Side-chain substitutions in a minibinder against an ArsR/SmtB family transcription factor

The target, an ArsR/SmtB family transcription factor from Methanosarcina, has the sequence: MTSKKASEIFSALGHPIRLKIAYFLSQRDHCVCELIFKLNERQNLVSHHLAILKNCGIIEAYNSSKWRFYRLNSEFAGILKTISQVQNKKLE

The starting design, an 87-residue minibinder, has the sequence: DQMYVELAQNPDLLIAYNLGLLPRALAKAEEKAKARGIDVNEEKLRVAVEYFANNGDAFKGVAEAKSPEEAGEAVRRHVERWERYLQ

Predicted structure:
Amino acid sequence: MTSKKASEIFSALGHPIRLKIAYFLSQRDHCVCELIFKLNERQNLVSHHLAILKNCGIIEAYNSSKWRFYRLNSEFAGILKTISQVQNKKLE
Amino acid sequence: DQMYVELAQNPDLLIAYNLGLLPRALAKAEEKAKARGIDVNEEKLRVAVEYFANNGDAFKGVAEAKSPEEAGEAVRRHVERWERYLQ
């Protein structure tokens, strides 16, 4: 990936809420309501941060039945694997 | 040295190098939190957030650099900052 894209990705993860979202999605896909509940933040704030992560390509959205789900883009598996392996308790 | 210039020219290699530093930085954050009697999980989160933000700045410096040497300096400052933290 280019240095410009890498800058965008790392900067997007340099925020507590966005890093927590990335951590949760590193474990499994989540629907938007699960993320709102786990983060204990306002829906508009969570949606804002999800949009930032989606726009830079870190996460993708898909619909399953009546629910909107998010997942990590597989392109970033190495970065997110490190988060999952080291950070598993900080978000409890 | 010339390692930082080479890392700056190879973004995927620099990403791999930085991912090797993150687990060590988090282990050091835990050590410092325990020594100071502060919340380990909150300290690890703070360090992780700072680490990713610093990486973003380093790659921005590489992308905006006007020479390979200038790009190498952006990488050097980031790497040396975090290796110093690991001391």
């Amino acid at each position: 990936m280019t240095s410009k894209k890498a800058s965008e990705i790392f900067s997007a993860l340099g925020h507590p809420i966005r890093l927590k979202i990335a951590y949760f999605l590193s474990q499994r896909d989540h629907c938007v309501c699960e993320l709102i509940f786990k983060l204990n933040e306002r829906q508009n704030l969570v949606s804002h941060h999800l949009a930032i992560l989606k726009n830079c390509g870190i996460i993708e959205a898909y619909n399953s039945s009546k629910w909107r789900f998010y997942r990590l883009n597989s392109e970033f598996a190495g970065i997110l694997k490190t988060i999952s392996q080291v950070q598993n308790k900080k978000l409890e | 040295d010339q390692m930082y210039v080479e890392l700056a020219q190879n973004p995927d290699l620099l990403i791999a190098y930085n991912l090797g530093l993150l687990p060590r930085a988090l282990a050091k954050a835990e050590e410092k939190a325990k020594a100071r009697g502060i919340d380990v999980n909150e300290e690890k989160l703070r360090v992780a957030v700072e680490y990713f933000a610093n990486n973003g700045d380093a790659f921005k410096g590489v992308a905006e650099a006007k020479s390979p040497e200038e790009a190498g300096e952006a990488v050097r400052r980031h790497v040396e900052r975090w290796e110093r933290y690991l001391q």

The site spans the target's N-terminal stretch, from Met1 to Lys20, and its C-terminal region, from Gly78 to Lys90. The binder meets it mainly through helices 2 and 3. Nothing here is measured, and every structure and outcome is a computed prediction. Each mutant is built on, and compared with, the best design so far, called the baseline. Substitutions are always in the binder.

(1) Histidine stands in place of Pro11, valine in place of Ile15 and glutamine in place of Asn41. In helix 2, Pro11 rests on target Thr2 and Ser3, and Ile15 on target Met1 and Phe10; Asn41, in helix 3, meets target Lys90. The predicted hold is looser, and the baseline stays. His11 touches target Met1 and Gln41 still meets Lys90, but Val15 has no stable contact, and binder Asp12 loses its hydrogen bond to the Met1 backbone. Poorer coverage of the target's N-terminus is a plausible cause.

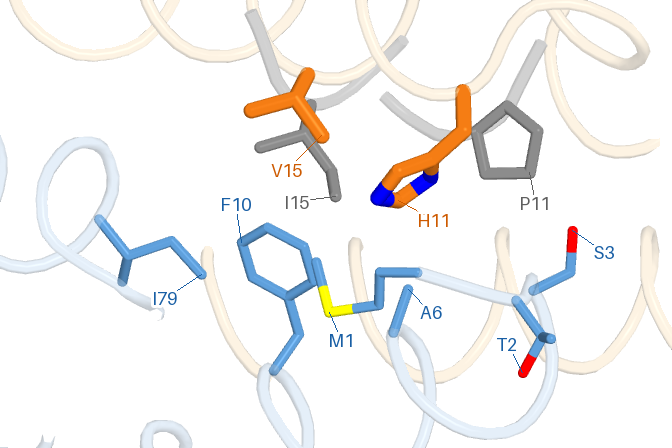
Histidine in place of Pro11 and valine in place of Ile15 near target Met1, Thr2, Ser3 and Phe10, with old side chains gray, new ones orange and target residues blue. In every panel, a dashed line is a polar contact in that particular model; some don't hold up in repeat predictions, and the text doesn't count them.

(2) This mutant has leucine in place of Asp12 and, in helix 3, arginine in place of both Lys44 and Lys60. Asp12 and Lys44 hydrogen-bond to the target backbone at Met1 and Val86 respectively, while Lys60 grazes target Ser7. Predicted affinity is severely compromised, and the mutant is dropped. No reliable complex emerges. Leucine cannot reproduce the aspartate's hydrogen bond, but its share of the loss is unknown.

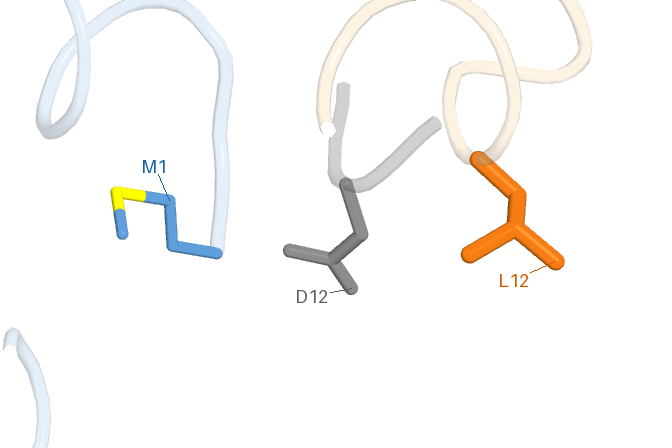
Leucine in place of Asp12 near target Met1, overlaid on the baseline pose.

(3) Helix 3 receives leucine in place of both Lys44 and Asn55, and isoleucine in place of Phe59. Lys44 bonds to target Val86, Asn55 touches target Phe10, and Phe59 covers target Ser3, Ala6, Ser7 and Phe10. The mutant should bind far less avidly than the baseline and is set aside. Leu55 and Ile59 keep the same partners, but Leu44 has no lasting contact, and the bond from binder Asp12 to target Met1 disappears. Isoleucine may cover the patch less fully than a flat ring, though no substitution is isolated.

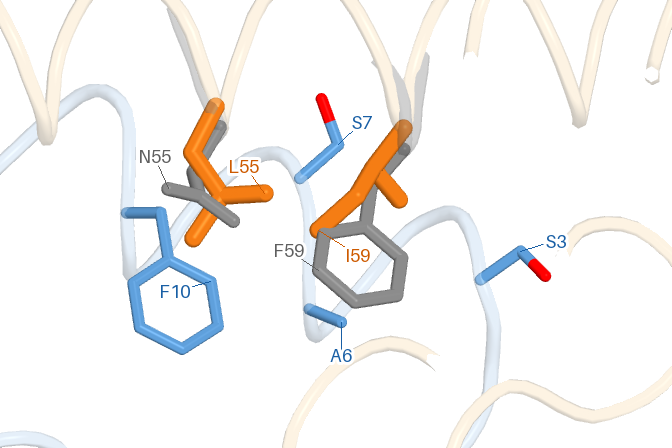
Isoleucine in place of Phe59 and leucine in place of Asn55 beside target Ser3, Ala6, Ser7 and Phe10.

(4) The only substitution is methionine in place of Phe59, the ring lying across the target's first helix. Predicted binding moves sharply downward, so phenylalanine stays. The mutant finds no dependable placement. Because methionine is also hydrophobic, the patch probably needs the breadth and rigidity of the ring.

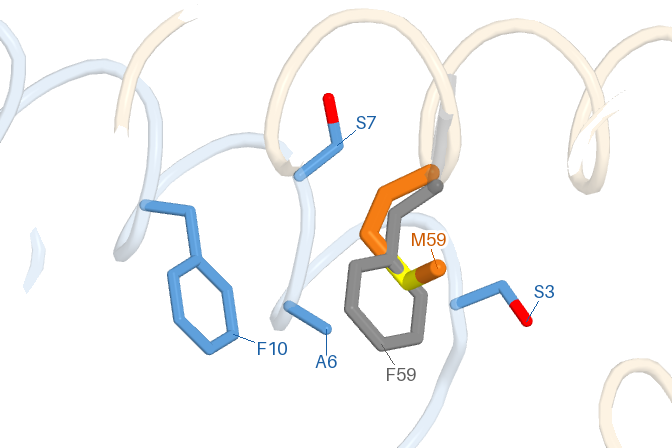
Methionine in place of Phe59 by target Ser3, Ala6, Ser7 and Phe10, overlaid on the baseline pose.

(5) Leucine stands in place of Ala8 in helix 1, with histidine in place of Ala48 and tryptophan in place of Phe52 in helix 3. The alanines brush target Ser3 and Leu19 respectively, while Phe52 nestles among target Phe10, Leu13, Leu19 and Ile83. The modelled hold is much looser, and none is kept. The binding geometry becomes uncertain. All three side chains grow, so crowding is a reasonable inference.

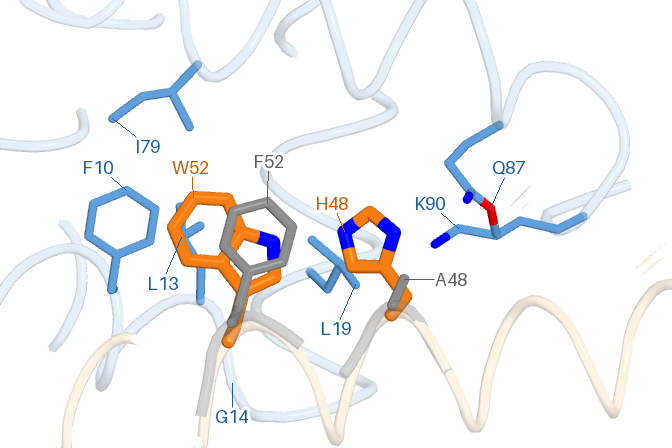
Tryptophan in place of Phe52 and histidine in place of Ala48 near target Phe10, Leu13 and Leu19, overlaid on the baseline pose.

(6) Helix 3 carries leucine in place of Gly56, whose backbone hydrogen-bonds to target Ser7. Expected affinity is badly compromised, and glycine stays. No credible docking results. The helices probably approach too closely here to admit a large side chain.

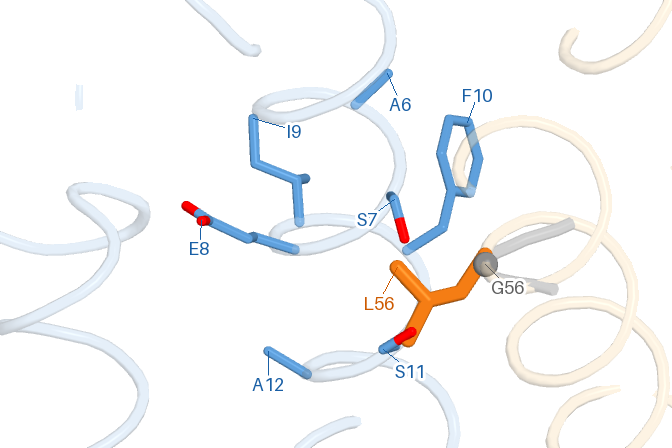
Leucine in place of Gly56 near target Ser7, Phe10 and Ser11, overlaid on the baseline pose.

(7) This mutant has histidine in place of Asp12, tyrosine in place of Asn55 and methionine in place of Val62 in helix 3. The original residues contact target Met1, Phe10 and Ser3 respectively. It should bind less avidly than the baseline and is discarded. Tyr55 still meets target Phe10, but His12 has no persistent partner, Met62 only skims target Ser3, and binder Ile15 loses Phe10. A loosened grip on the N-terminal stretch may be responsible.

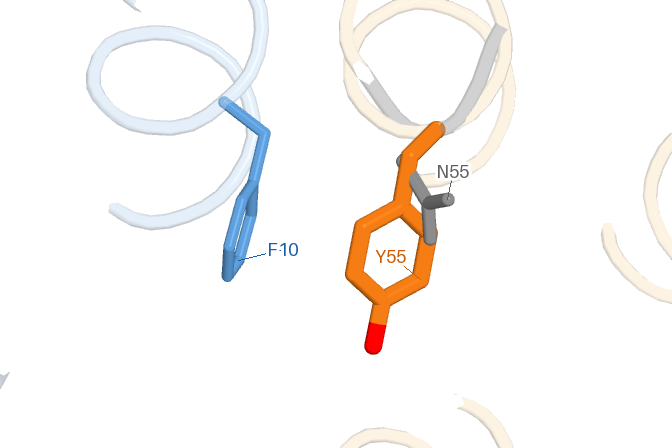
Tyrosine in place of Asn55 beside target Phe10.

(8) Asparagine stands in place of Asp12, glutamate in place of Ile15 and aspartate in place of Asn41. Asp12 bonds to target Met1, Ile15 lies against target Met1 and Phe10, and Asn41 touches target Lys90. Predicted binding falls steeply, leaving the baseline unchanged. No trustworthy arrangement is found. A charge against the nonpolar Met1 and Phe10 could be costly, although the other substitutions may contribute.

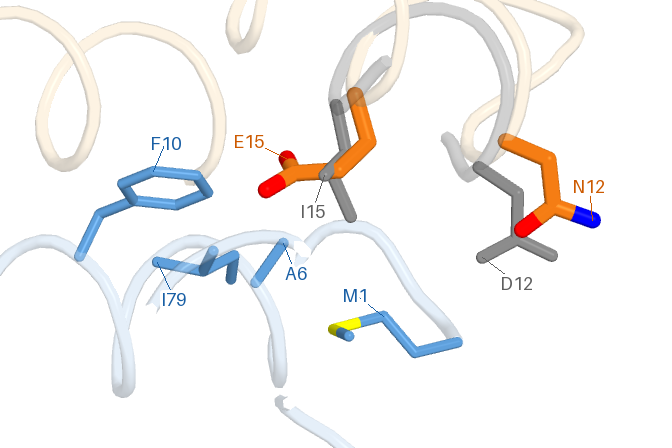
Glutamate in place of Ile15 and asparagine in place of Asp12 near target Met1 and Phe10, overlaid on the baseline pose.

(9) This mutant has tyrosine in place of Gly56, the backbone partner of target Ser7. The predicted hold is far looser, and the substitution is rejected. Again there is no reliable complex. Aromatic and aliphatic replacements fare alike, which suggests that the obstacle is bulk.

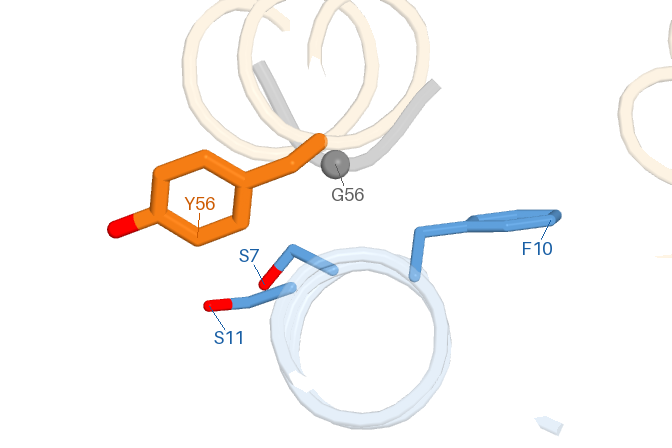
Tyrosine in place of Gly56 near target Ser7, Phe10 and Ser11.

(10) The single substitution is valine in place of Lys44, which hydrogen-bonds to the backbone of target Val86. Predicted affinity is improved, and this mutant becomes the baseline. Val44 only grazes target Val86 and Gln87, and binder Leu19 loses target Thr82, but binder Glu30 gains a salt bridge with target Lys90. Removing a positive charge may let that lysine approach, so the benefit is probably indirect.

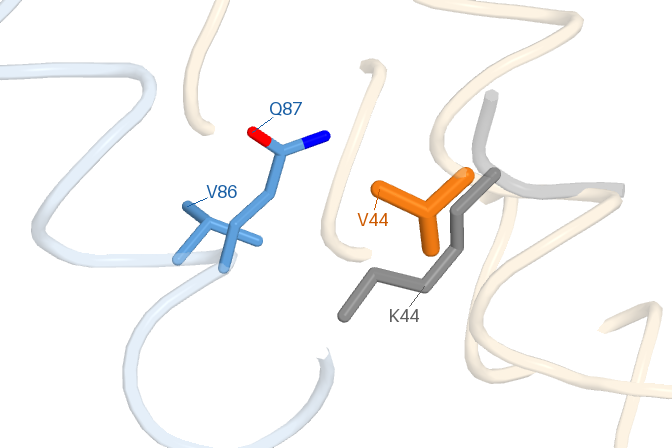
Valine in place of Lys44 beside target Val86 and Gln87.

(11) Valine stands in place of Ala25 in helix 2, lysine in place of Val44 and methionine in place of Asn55. Ala25 has no regular target contact, Val44 brushes target Val86 and Gln87, and Asn55 touches target Phe10. The mutant should bind more avidly than the baseline and replaces it. Val25 stays clear of the target, and Met55 lies on Phe10. The restored Lys44 rests on target Val86 and hydrogen-bonds to target Asn88 and the Gln85 backbone. Binder Glu30 trades its salt bridge for a hydrogen bond to Asn88, and binder Asn41 bonds to target Gln87. This polar network and a nonpolar partner for Phe10 may both help. Since the design now differs from the start only by Val25 and Met55, lysine alone cannot explain the gain.

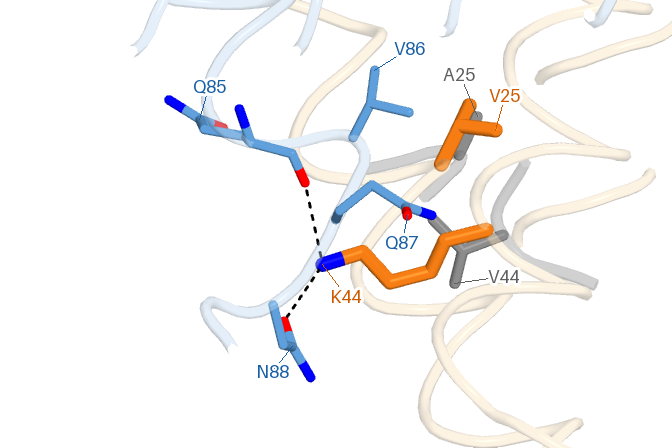
Lysine in place of Val44 and valine in place of Ala25, with target Gln85, Val86, Gln87 and Asn88.

(12) Helix 2 receives leucine in place of Asn18 and glutamate in place of Pro23, and helix 3 threonine in place of Val49. Asn18 has no stable target contact, Pro23 skims target Gln85, and Val49 covers target Gly14, His15, Pro16 and Leu19. Predicted binding moves upward, and all three are carried forward. Leu18 remains off the interface, Glu23 settles against target Gln85, and Thr49 keeps valine's partners except Leu19. Removing a proline may steady helix 2, but these modest contact changes do not identify the cause.

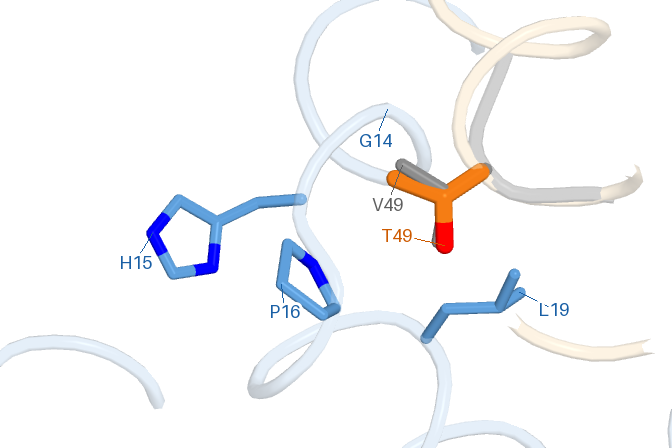
Threonine in place of Val49 beside target Gly14, His15, Pro16 and Leu19.

(13) Helix 3 has tyrosine in place of Ala63, which touches target Ser3 and Lys4. The modelled hold is about as it was, so alanine stays. Tyr63 also reaches target Ser7. This position seems to have room for a ring but little to gain from one.

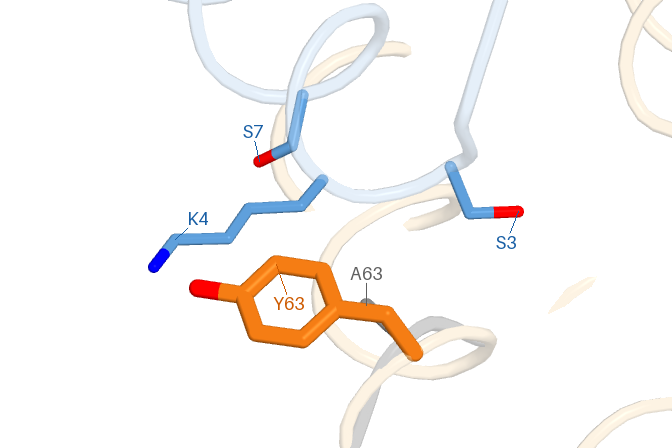
Tyrosine in place of Ala63 beside target Ser3, Lys4 and Ser7.

(14) Methionine stands in place of Leu45, which lies in helix 3 against target Leu19 and Lys20. Expected affinity is essentially unaltered, and leucine is retained. Met45 adds target Val86 and Gln87 to those partners, and binder Glu23 forms a salt bridge with target Lys81. Either nonpolar chain apparently suffices, and the extra contacts bring no clear benefit.

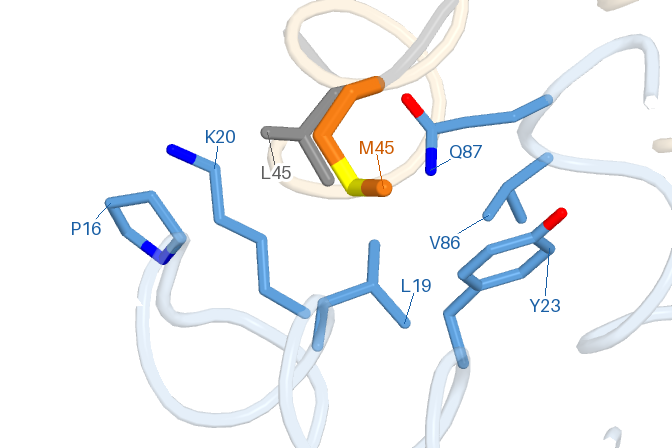
Methionine in place of Leu45 among target Leu19, Lys20, Val86 and Gln87.

(15) Helix 3 carries tyrosine in place of both Val40 and Asn41, and arginine in place of Phe59. Val40 grazes target Asn88, Asn41 hydrogen-bonds to target Gln87 and Asn88, and Phe59 covers target Ser3, Ala6, Ser7 and Phe10. The mutant should bind far less avidly than the baseline and is abandoned. Its position on the target is unresolved. Losing the Phe59 ring could suffice, as mutant 4 suggests, though the tyrosines may also disturb the polar network.

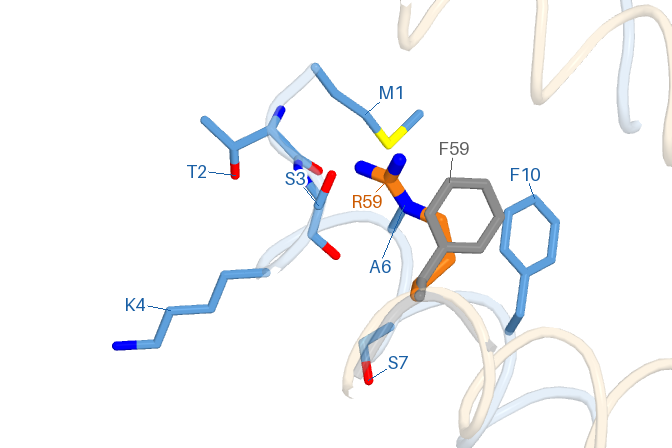
Arginine in place of Phe59 near target Ser3, Ala6, Ser7 and Phe10, overlaid on the baseline pose.

(16) Helix 2 has arginine in place of Glu23, which rests on target Gln85. Predicted binding shows no clear shift, and glutamate stays. Arg23 keeps that contact and adds a hydrogen bond to target Thr82. The sign of the charge appears to matter little here.

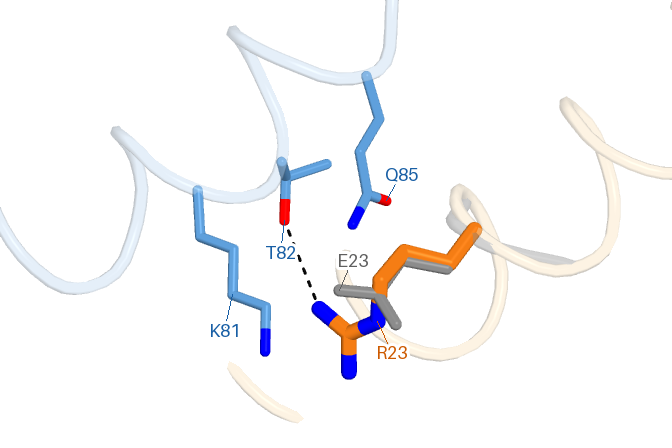
Arginine in place of Glu23 near target Lys81, Thr82 and Gln85.

The best design overall is mutant 12, which is predicted to bind far better than the start and has a confidently modelled interface. It differs from the start by Leu18, Glu23, Val25, Thr49 and Met55.

Its sequence is: DQMYVELAQNPDLLIAYLLGLLERVLAKAEEKAKARGIDVNEEKLRVATEYFANMGDAFKGVAEAKSPEEAGEAVRRHVERWERYLQ

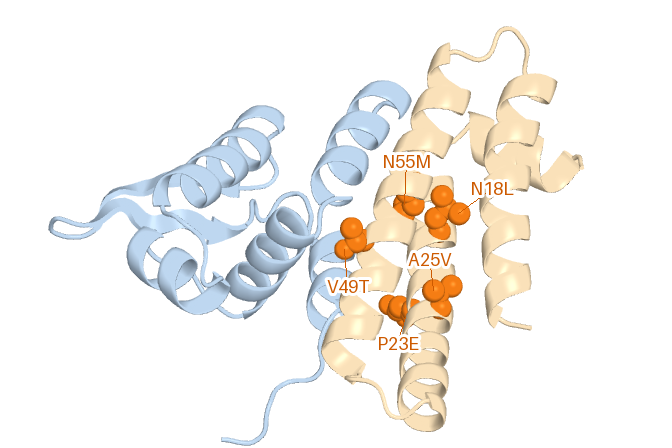
The whole final complex, with the target pale blue, the binder pale orange and the side chains that differ from the start as orange spheres.

The predictions favor a nonpolar surface around target Phe10, supplied by binder Ile15, Phe52, Met55 and Phe59. The firmest evidence, from single substitutions, supports an aromatic ring at binder position 59 and glycine at 56, close against target Ser7. At the edges, the favored design bonds Asp12 to the target's Met1 backbone, sets Thr49 against the target's Gly14 to Pro16 loop, and engages target Gln85 to Asn88 through the polar Glu30, Asn41 and Lys44. Binder positions 23, 45 and 63 tolerate the alternatives tried in the final background. The predictions argue against bulk at 56 and loss of the ring at 59. Less certainly, because these changes come only in combinations, they also discourage replacing Asp12, shortening or charging Ile15, and enlarging Ala48 or Phe52.